Engineer: The target is a DUF3717 domain-containing protein from an unclassified Caballeronia.

Target sequence: MSVFTILDVERAINYWRELKPAGQDAALCREARVLADAYGQMIFSHADAIDTSSLSSEQIQALTSALDQRGPSG

Starting nanobody, numbered sequentially along the chain: QVQLQESGGGLVQAGSSLRLACAATGSISDIAAIGWYRQAPGKQRGMVAIITVGGATFYADSVKGRFTISRDNAKNTVYLQMNSLKPEDTATYYCHARPFVTPDRTEDELDYWGQGTQVTVSS

Predicted starting complex, target first:
Amino acid sequence: MSVFTILDVERAINYWRELKPAGQDAALCREARVLADAYGQMIFSHADAIDTSSLSSEQIQALTSALDQRGPSG
Amino acid sequence: QVQLQESGGGLVQAGSSLRLACAATGSISDIAAIGWYRQAPGKQRGMVAIITVGGATFYADSVKGRFTISRDNAKNTVYLQMNSLKPEDTATYYCHARPFVTPDRTEDELDYWGQGTQVTVSS
Repeated sequence: MSVFTILDVERAINYWRELKPAGQDAALCREARVLADAYGQMIFSHADAIDTSSLSSEQIQALTSALDQRGPSG
Repeated sequence: QVQLQESGGGLVQAGSSLRLACAATGSISDIAAIGWYRQAPGKQRGMVAIITVGGATFYADSVKGRFTISRDNAKNTVYLQMNSLKPEDTATYYCHARPFVTPDRTEDELDYWGQGTQVTVSS
């Protein structure tokens, strides 16, 4: 069972924001948007962490891709 | 920096509707979540509704089905439509914005609050 902290989620969102910057309409890339949904749930429930059982496969993929320590360039 | 201005509060009869607005100025593109909290006298401040930059909405159970949060990106404004108001909805309602963490942002700049608007629902 894997657990991500709210800081992990923030870091992953910032990773995708920097990698795929928002366009003129300030629309986030898809990865950042699906992670923002998990982030909002954590803020709403006052949660410091969320486990992968609460996340969609797309959210997990976006988190792990941004946070993968084996590939430091991400 | 983000500045938040609430409007739309007031005194209404039970069963009435109100629409709160929270106009944001400054760097709206840095806001990951924005929404509403409320605090009644003698109670802790509680979350009512939030909307994320991705468009997802979350509601407290006590308001679900009666309140609707929405976002107008062109006006940098978030609305709370409050229907079927009850006396227990009486509180000061605060707009809240949480920006993304960045390397140059201090921890005390992670939560931005409006000054609050009073909603009073009489029976």

Analyst: Every structure and effect here is computationally predicted rather than measured.

Engineer: Would G54H be expected to mature affinity?

Analyst: No, it erodes predicted affinity. Binder G54, in CDR2, only grazes target R33 and A36, and histidine leaves the model without a reliable pose. There may be little room for a side chain, or the loop may need glycine's flexibility.

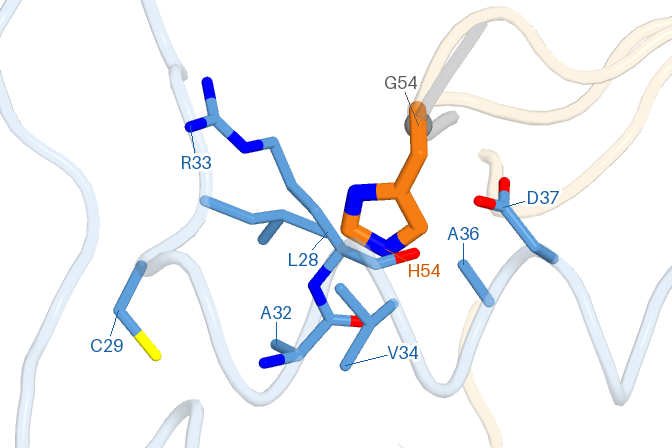
G54H on the parent's pose near target R33 and A36, with the old side chain gray, the new one orange and target residues blue. In every panel, a dashed line is a polar contact in that particular model; only those that persist from model to model count as bonds in the text.

Engineer: Would G54A/F100R be predicted to bind less well than the parent?

Analyst: Yes, less well, and its placement becomes uncertain. In the parent, F100 of CDR3 lies against target I13, N14 and R17. Arginine would replace that ring with a positive charge near R17, while alanine restricts the CDR2 loop. Either could be responsible.

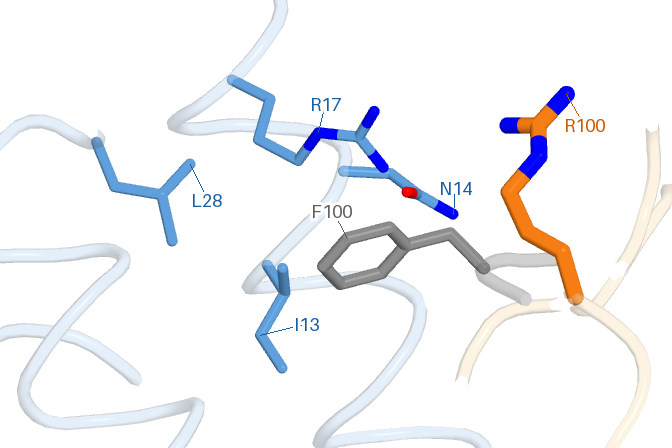
F100R with target I13, N14, R17 and L28.

Engineer: Is it correct that A32V/P103E outperforms the parent in predicted binding?

Analyst: Incorrect; they are on par. In CDR1, valine keeps alanine's contact with target Y39 and also reaches A36. Neither residue at CDR3 position 103 touches the target consistently. Binder F100 gains target L28 while binder I50 loses target F44, so the changes may offset each other.

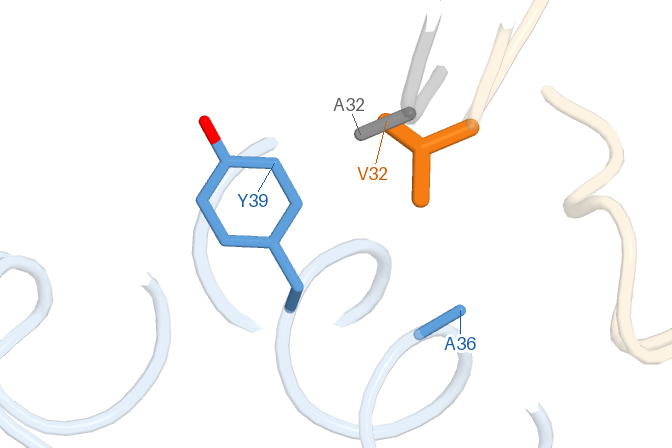
A32V beside target A36 and Y39.

Engineer: Which does the model have binding more tightly, T52R or the parent?

Analyst: The parent, by a wide margin. Binder T52, in CDR2, skims target A36 and G40, and the arginine design has no dependable pose. Those small residues form a helix surface that probably sits too close for a long, charged side chain.

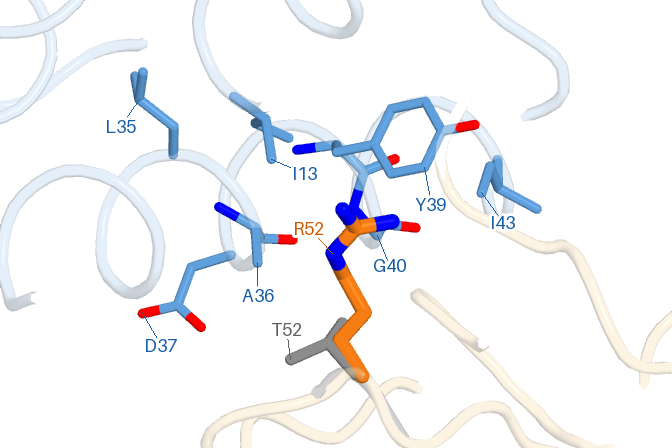
T52R placed on the parent's pose, near target A36, Y39 and G40.

Engineer: Does I50F count as affinity-maturing in the predictions?

Analyst: No, computed affinity stays flat. Binder I50, in CDR2, rests on target I43 and F44. Phenylalanine keeps both and adds G40. This hydrophobic patch seems to accept either side chain without rewarding the larger one, and I50 stays.

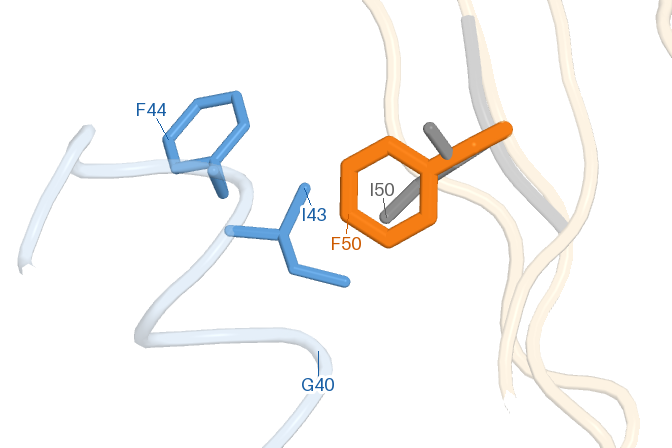
I50F with target G40, I43 and F44, the old binder laid onto the new pose.

Engineer: Should we expect S29G/A56T to bind less well than the parent?

Analyst: No, about as well. Glycine in CDR1 gives up serine's faint contact with target R17. In CDR2, threonine turns alanine's marginal contact with target D37 into a hydrogen bond. That bond may do little more than replace one to water, and neither substitution is kept.

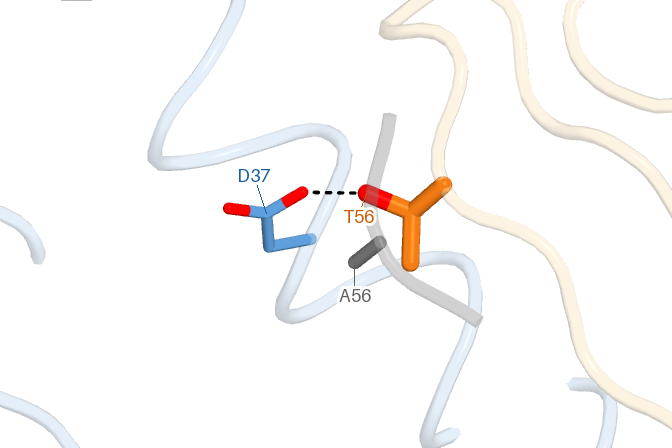
A56T next to target D37.

Engineer: Is it fair to say T52V beats the parent in modelled binding?

Analyst: Yes, it does, and it becomes the parent. Where threonine only brushed target A36 and G40, valine packs against Y39 and G40, and binder V53 gains target I13. Valine is about threonine's size, with a methyl replacing the hydroxyl, so this tight spot probably prefers a compact nonpolar group. The gain comes despite binder I50 losing target F44, binder F58 losing target Q41, and binder R98 losing its hydrogen bond to target Y39.

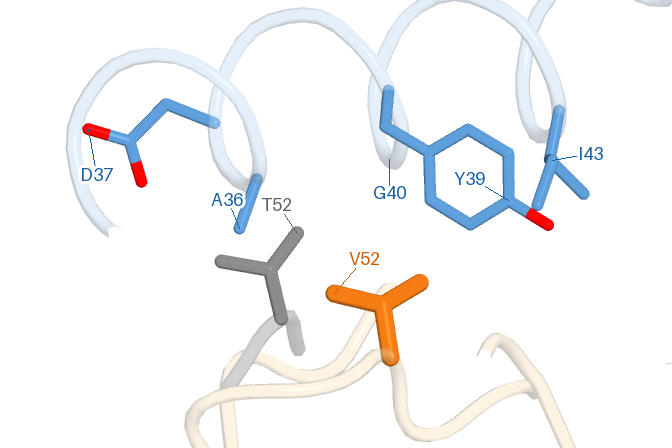
T52V with target A36, Y39 and G40.

Engineer: Compare F58Y with this parent: which is predicted to bind more tightly?

Analyst: F58Y, which is carried forward. Both rings at this CDR2 position cover target G40 and F44, and a backbone hydrogen bond between binder S29 and target R17 disappears. The contacts don't explain the improvement, though a hydroxyl might suit the polar surroundings of target D37 and Q41.

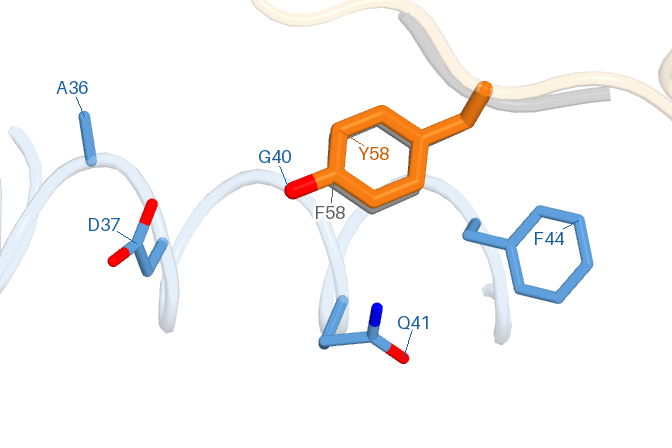
F58Y with target D37, G40, Q41 and F44.

Engineer: Would G54V/V101Q mature affinity, going by the model?

Analyst: No, predicted affinity falls sharply. In the parent, binder G54 just reaches target L28, and V101 in CDR3 lightly touches target L7 and N14. The new design cannot be placed with confidence. Every design replacing G54 has fared worse, consistent with a need for glycine, but the longer, polar glutamine could also contribute.

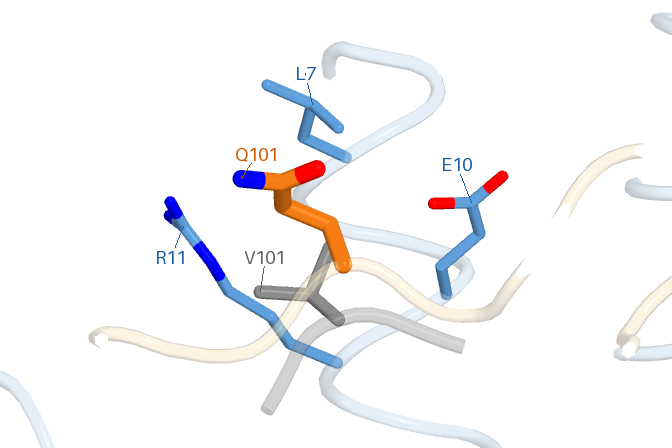
V101Q near target L7, E10 and R11.

Engineer: Would V53L be expected to bind less well than the parent?

Analyst: Yes, much less well. Binder V53, in CDR2, nestles against target I13 and L28. Leucine keeps L28 but trades I13 for R17, while binder V101 picks up target E10. Shape seems to matter as well as hydrophobicity: leucine is longer and branches farther from the backbone, which may spoil the fit.

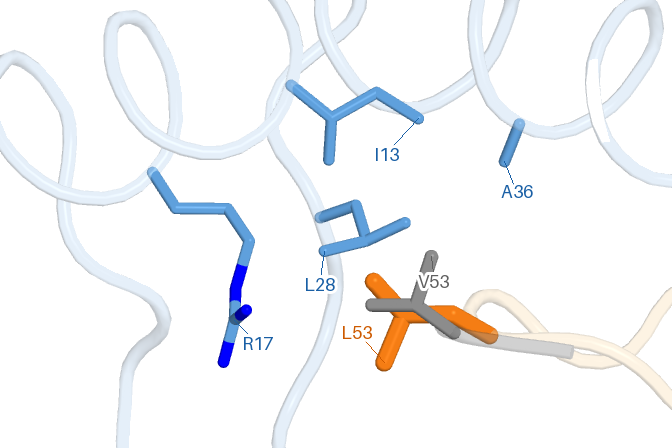
V53L among target I13, R17 and L28.

Engineer: Is it correct that V52G/F100Q outperforms the parent in the predictions?

Analyst: Incorrect; it underperforms badly, and no trustworthy pose emerges. Glycine removes the side chain lying on target Y39 and G40. Glutamine replaces the ring spanning target E10, I13, N14 and R17. Both strip away nonpolar surface, and their effects can't be separated.

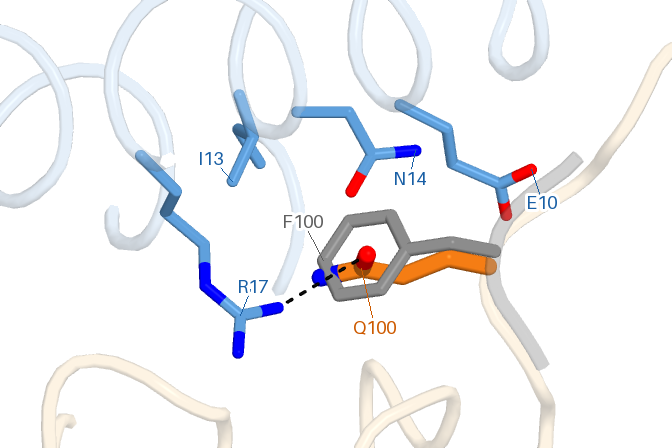
F100Q with target E10, I13, N14 and R17.

Engineer: Between A32V/E107W and the parent, which has the tighter computed binding?

Analyst: The parent, by far. Binder position 32 still meets target Y39, but E107 in CDR3 touched target L7, and tryptophan finds no lasting partner. Binder V52, V53 and F100 also lose target G40, I13 and E10, respectively. A32V was tolerated in an earlier pairing, which casts suspicion on E107W, although the parent has since changed.

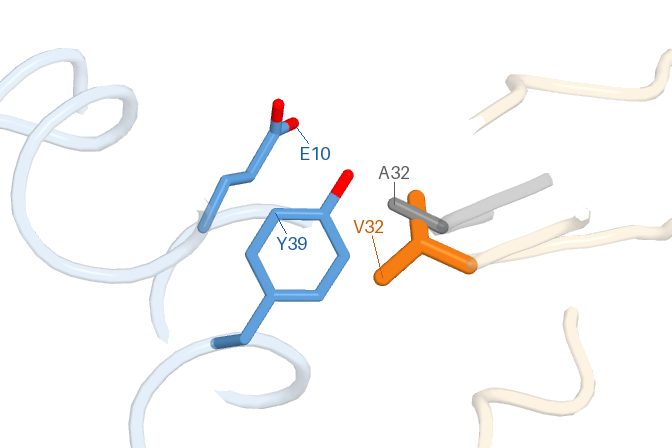
A32V near target E10 and Y39.

Engineer: Would Y58W be considered affinity-maturing in the model?

Analyst: No, predicted affinity is about level, so tyrosine stays. The larger ring retains target G40 and F44 and extends to D37 and Q41. Meanwhile binder V52 loses target G40, binder V53 loses target I13, and binder F100 loses target E10. Wider coverage here may be paid for by looser packing elsewhere.

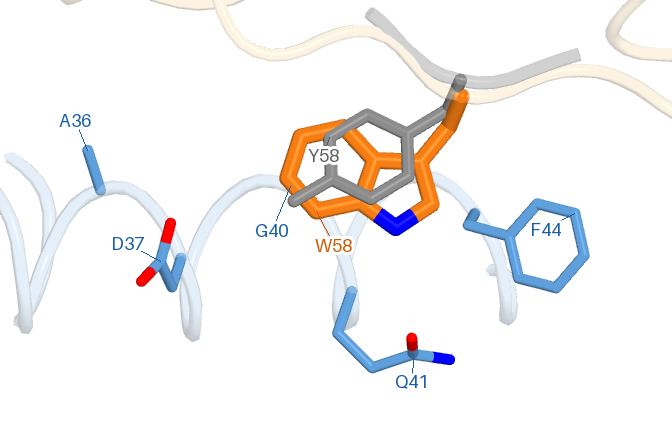
Y58W with target D37, G40, Q41 and F44.

Engineer: Is F100Y/V101T predicted to bind less well than the parent?

Analyst: Yes, far less well. Tyrosine keeps the packing on target I13, N14 and R17, and hydrogen-bonds to N14 and the backbone of E10 and N14. Threonine grazes target N14 but loses valine's light touch on L7. Binder Y58 and R98 gain hydrogen bonds to the target's D37 backbone and Y39, respectively, while binder A33 stops packing on target Y39 and binder R98 on target E10. The new bonds may not repay the cost of taking hydroxyls out of water, but neither substitution can be blamed individually.

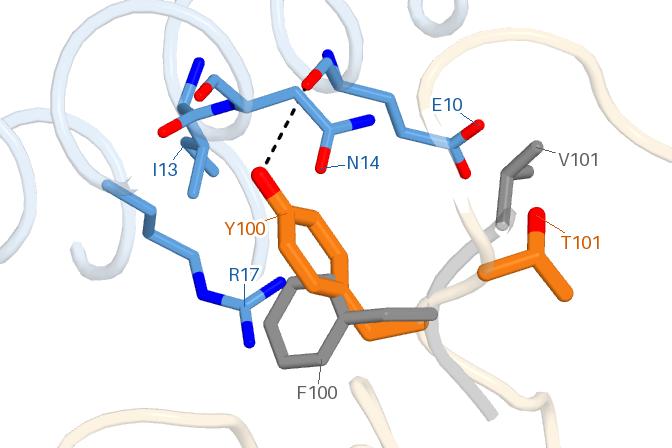
F100Y/V101T with target E10, I13, N14 and R17, the old binder laid onto the new pose.

Engineer: Can we say V53T outperforms the parent in expected binding?

Analyst: No, it underperforms. Threonine keeps valine's contact with target I13 but lets go of L28. The shape is nearly the same, so the hydroxyl is the likely problem between these hydrophobic residues. Together with the leucine result, this suggests a site that wants something both compact and nonpolar.

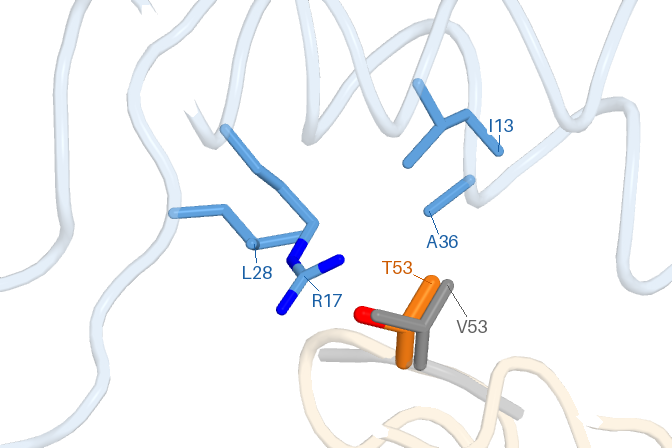
V53T with target I13 and L28.

Engineer: Which should bind more tightly in the model, A33Y/R98Y or the parent?

Analyst: The parent, by a large margin. Binder R98, in CDR3, packs against target E10 and forms a salt bridge with it. Tyrosine cannot pair charges and settles on target Y39 instead. In CDR1, position 33 shifts from target Y39 to I43. Binder Y58 gains target Q41 and a hydrogen bond to the D37 backbone, while binder V53 loses target I13. The missing salt bridge is a plausible cause, as is crowding from two new rings.

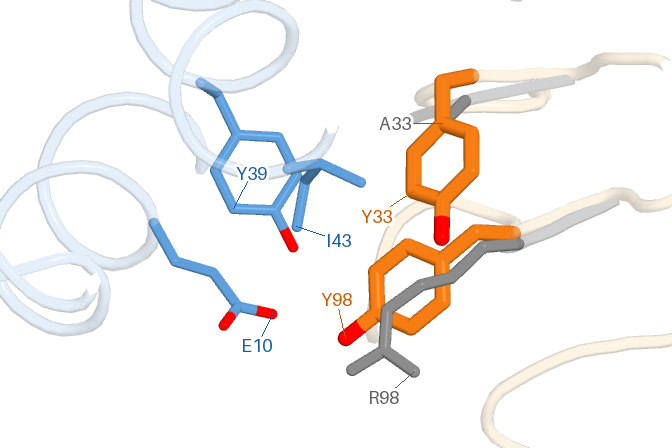
A33Y/R98Y with target E10, Y39 and I43, the old binder laid onto the new pose.

Engineer: Would Y58W/P99K be expected to mature affinity?

Analyst: Yes, predicted affinity improves, and this becomes the parent. Tryptophan adds target Q41 to G40 and F44, while neither proline nor lysine at CDR3 position 99 holds a target contact. Binder V101 now packs against target L7 and R11, though binder V52 loses target G40 and binder V53 loses target I13. Y58W alone was neutral, so the gain probably comes from P99K or the combination. Removing proline may let the loop seat differently.

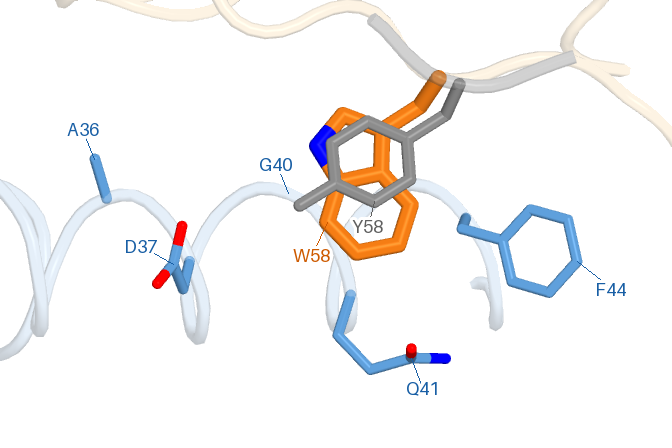
Y58W near target G40, Q41 and F44.

Engineer: Would the model have F100I binding less well than this parent?

Analyst: Yes, much less well, with no convincing pose. Isoleucine is still hydrophobic, but it probably cannot reproduce the flat ring's spread across target E10, I13, N14 and R17. As a lone substitution, it shows directly that the prediction depends on this position.

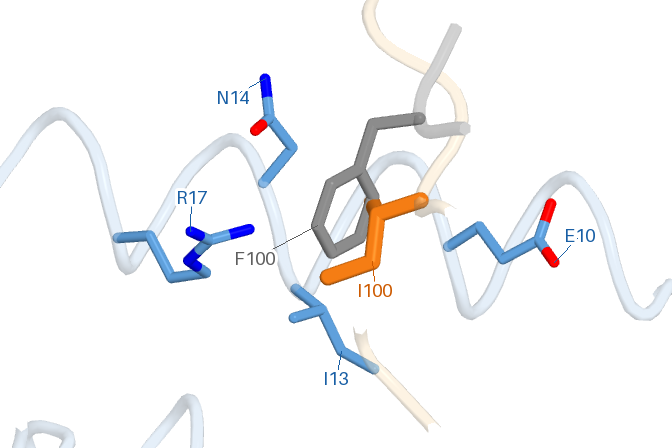
F100I with target E10, I13, N14 and R17.

Engineer: Is it correct that W58Y/L110N outperforms the parent in computed binding?

Analyst: Incorrect; it falls far short. Tyrosine touches the same target G40, Q41 and F44 as tryptophan, and binder V52 regains target G40. In CDR3, asparagine loses leucine's slight contact with target L7. These small changes hardly explain the drop. The two rings were comparable earlier, so L110N may disturb the loop, though that is unproven.

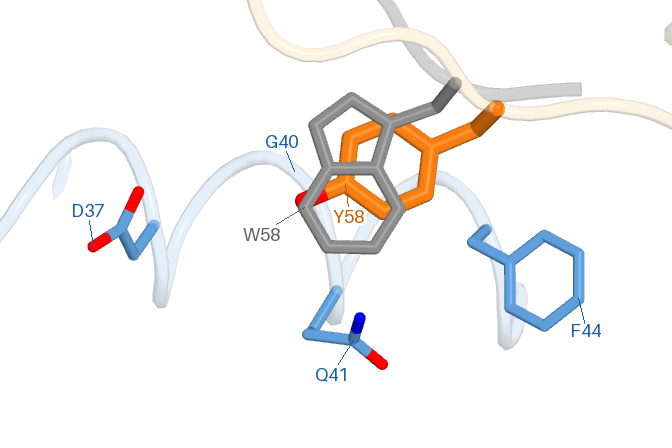
W58Y with target G40, Q41 and F44.

Engineer: Which design is best overall, and what does this target want from a binder?

Analyst: The best carries T52V/F58W/P99K relative to the start. It is predicted to bind far better, with moderate confidence in its interface.

Its sequence is: QVQLQESGGGLVQAGSSLRLACAATGSISDIAAIGWYRQAPGKQRGMVAIIVVGGATWYADSVKGRFTISRDNAKNTVYLQMNSLKPEDTATYYCHARKFVTPDRTEDELDYWGQGTQVTVSS

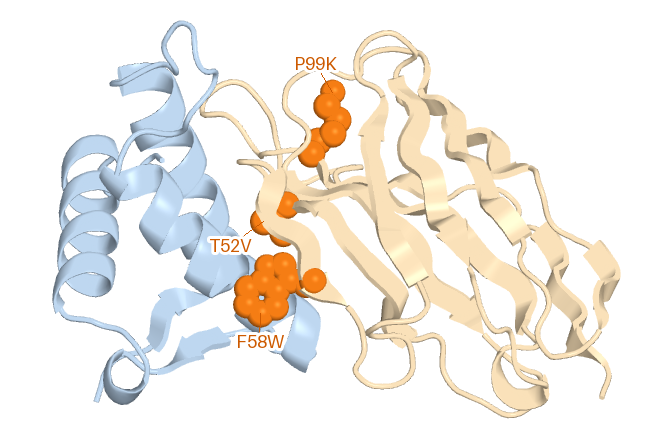
The whole final complex, with the target pale blue, the binder pale orange and side chains that differ from the start as orange spheres.

Analyst: The predictions favor compact, nonpolar valines at binder positions 52 and 53, against target Y39 and L28, and glycine at 54. They favor an aromatic ring at 58 over target G40 and F44, with tyrosine or tryptophan preferred. Binder M47, in the framework, and I50 cover target F44 and I43, while binder A32 and A33 meet target Y39.

In CDR3, they favor phenylalanine at 100 across target E10, I13, N14 and R17, valine at 101 against target L7 and R11, and lysine at 99 in combination with W58. Salt bridges join binder R98 to target E10 and binder D30 to target R17, although D30 is never varied.

They argue against a long, charged residue at 52, a longer or polar one at 53, and replacing G54 or F100. More tentatively, they discourage changing R98, E107 or L110. Extra contacts and hydrogen bonds do not reliably improve predicted binding here; a close fit in size and polarity seems to count for more.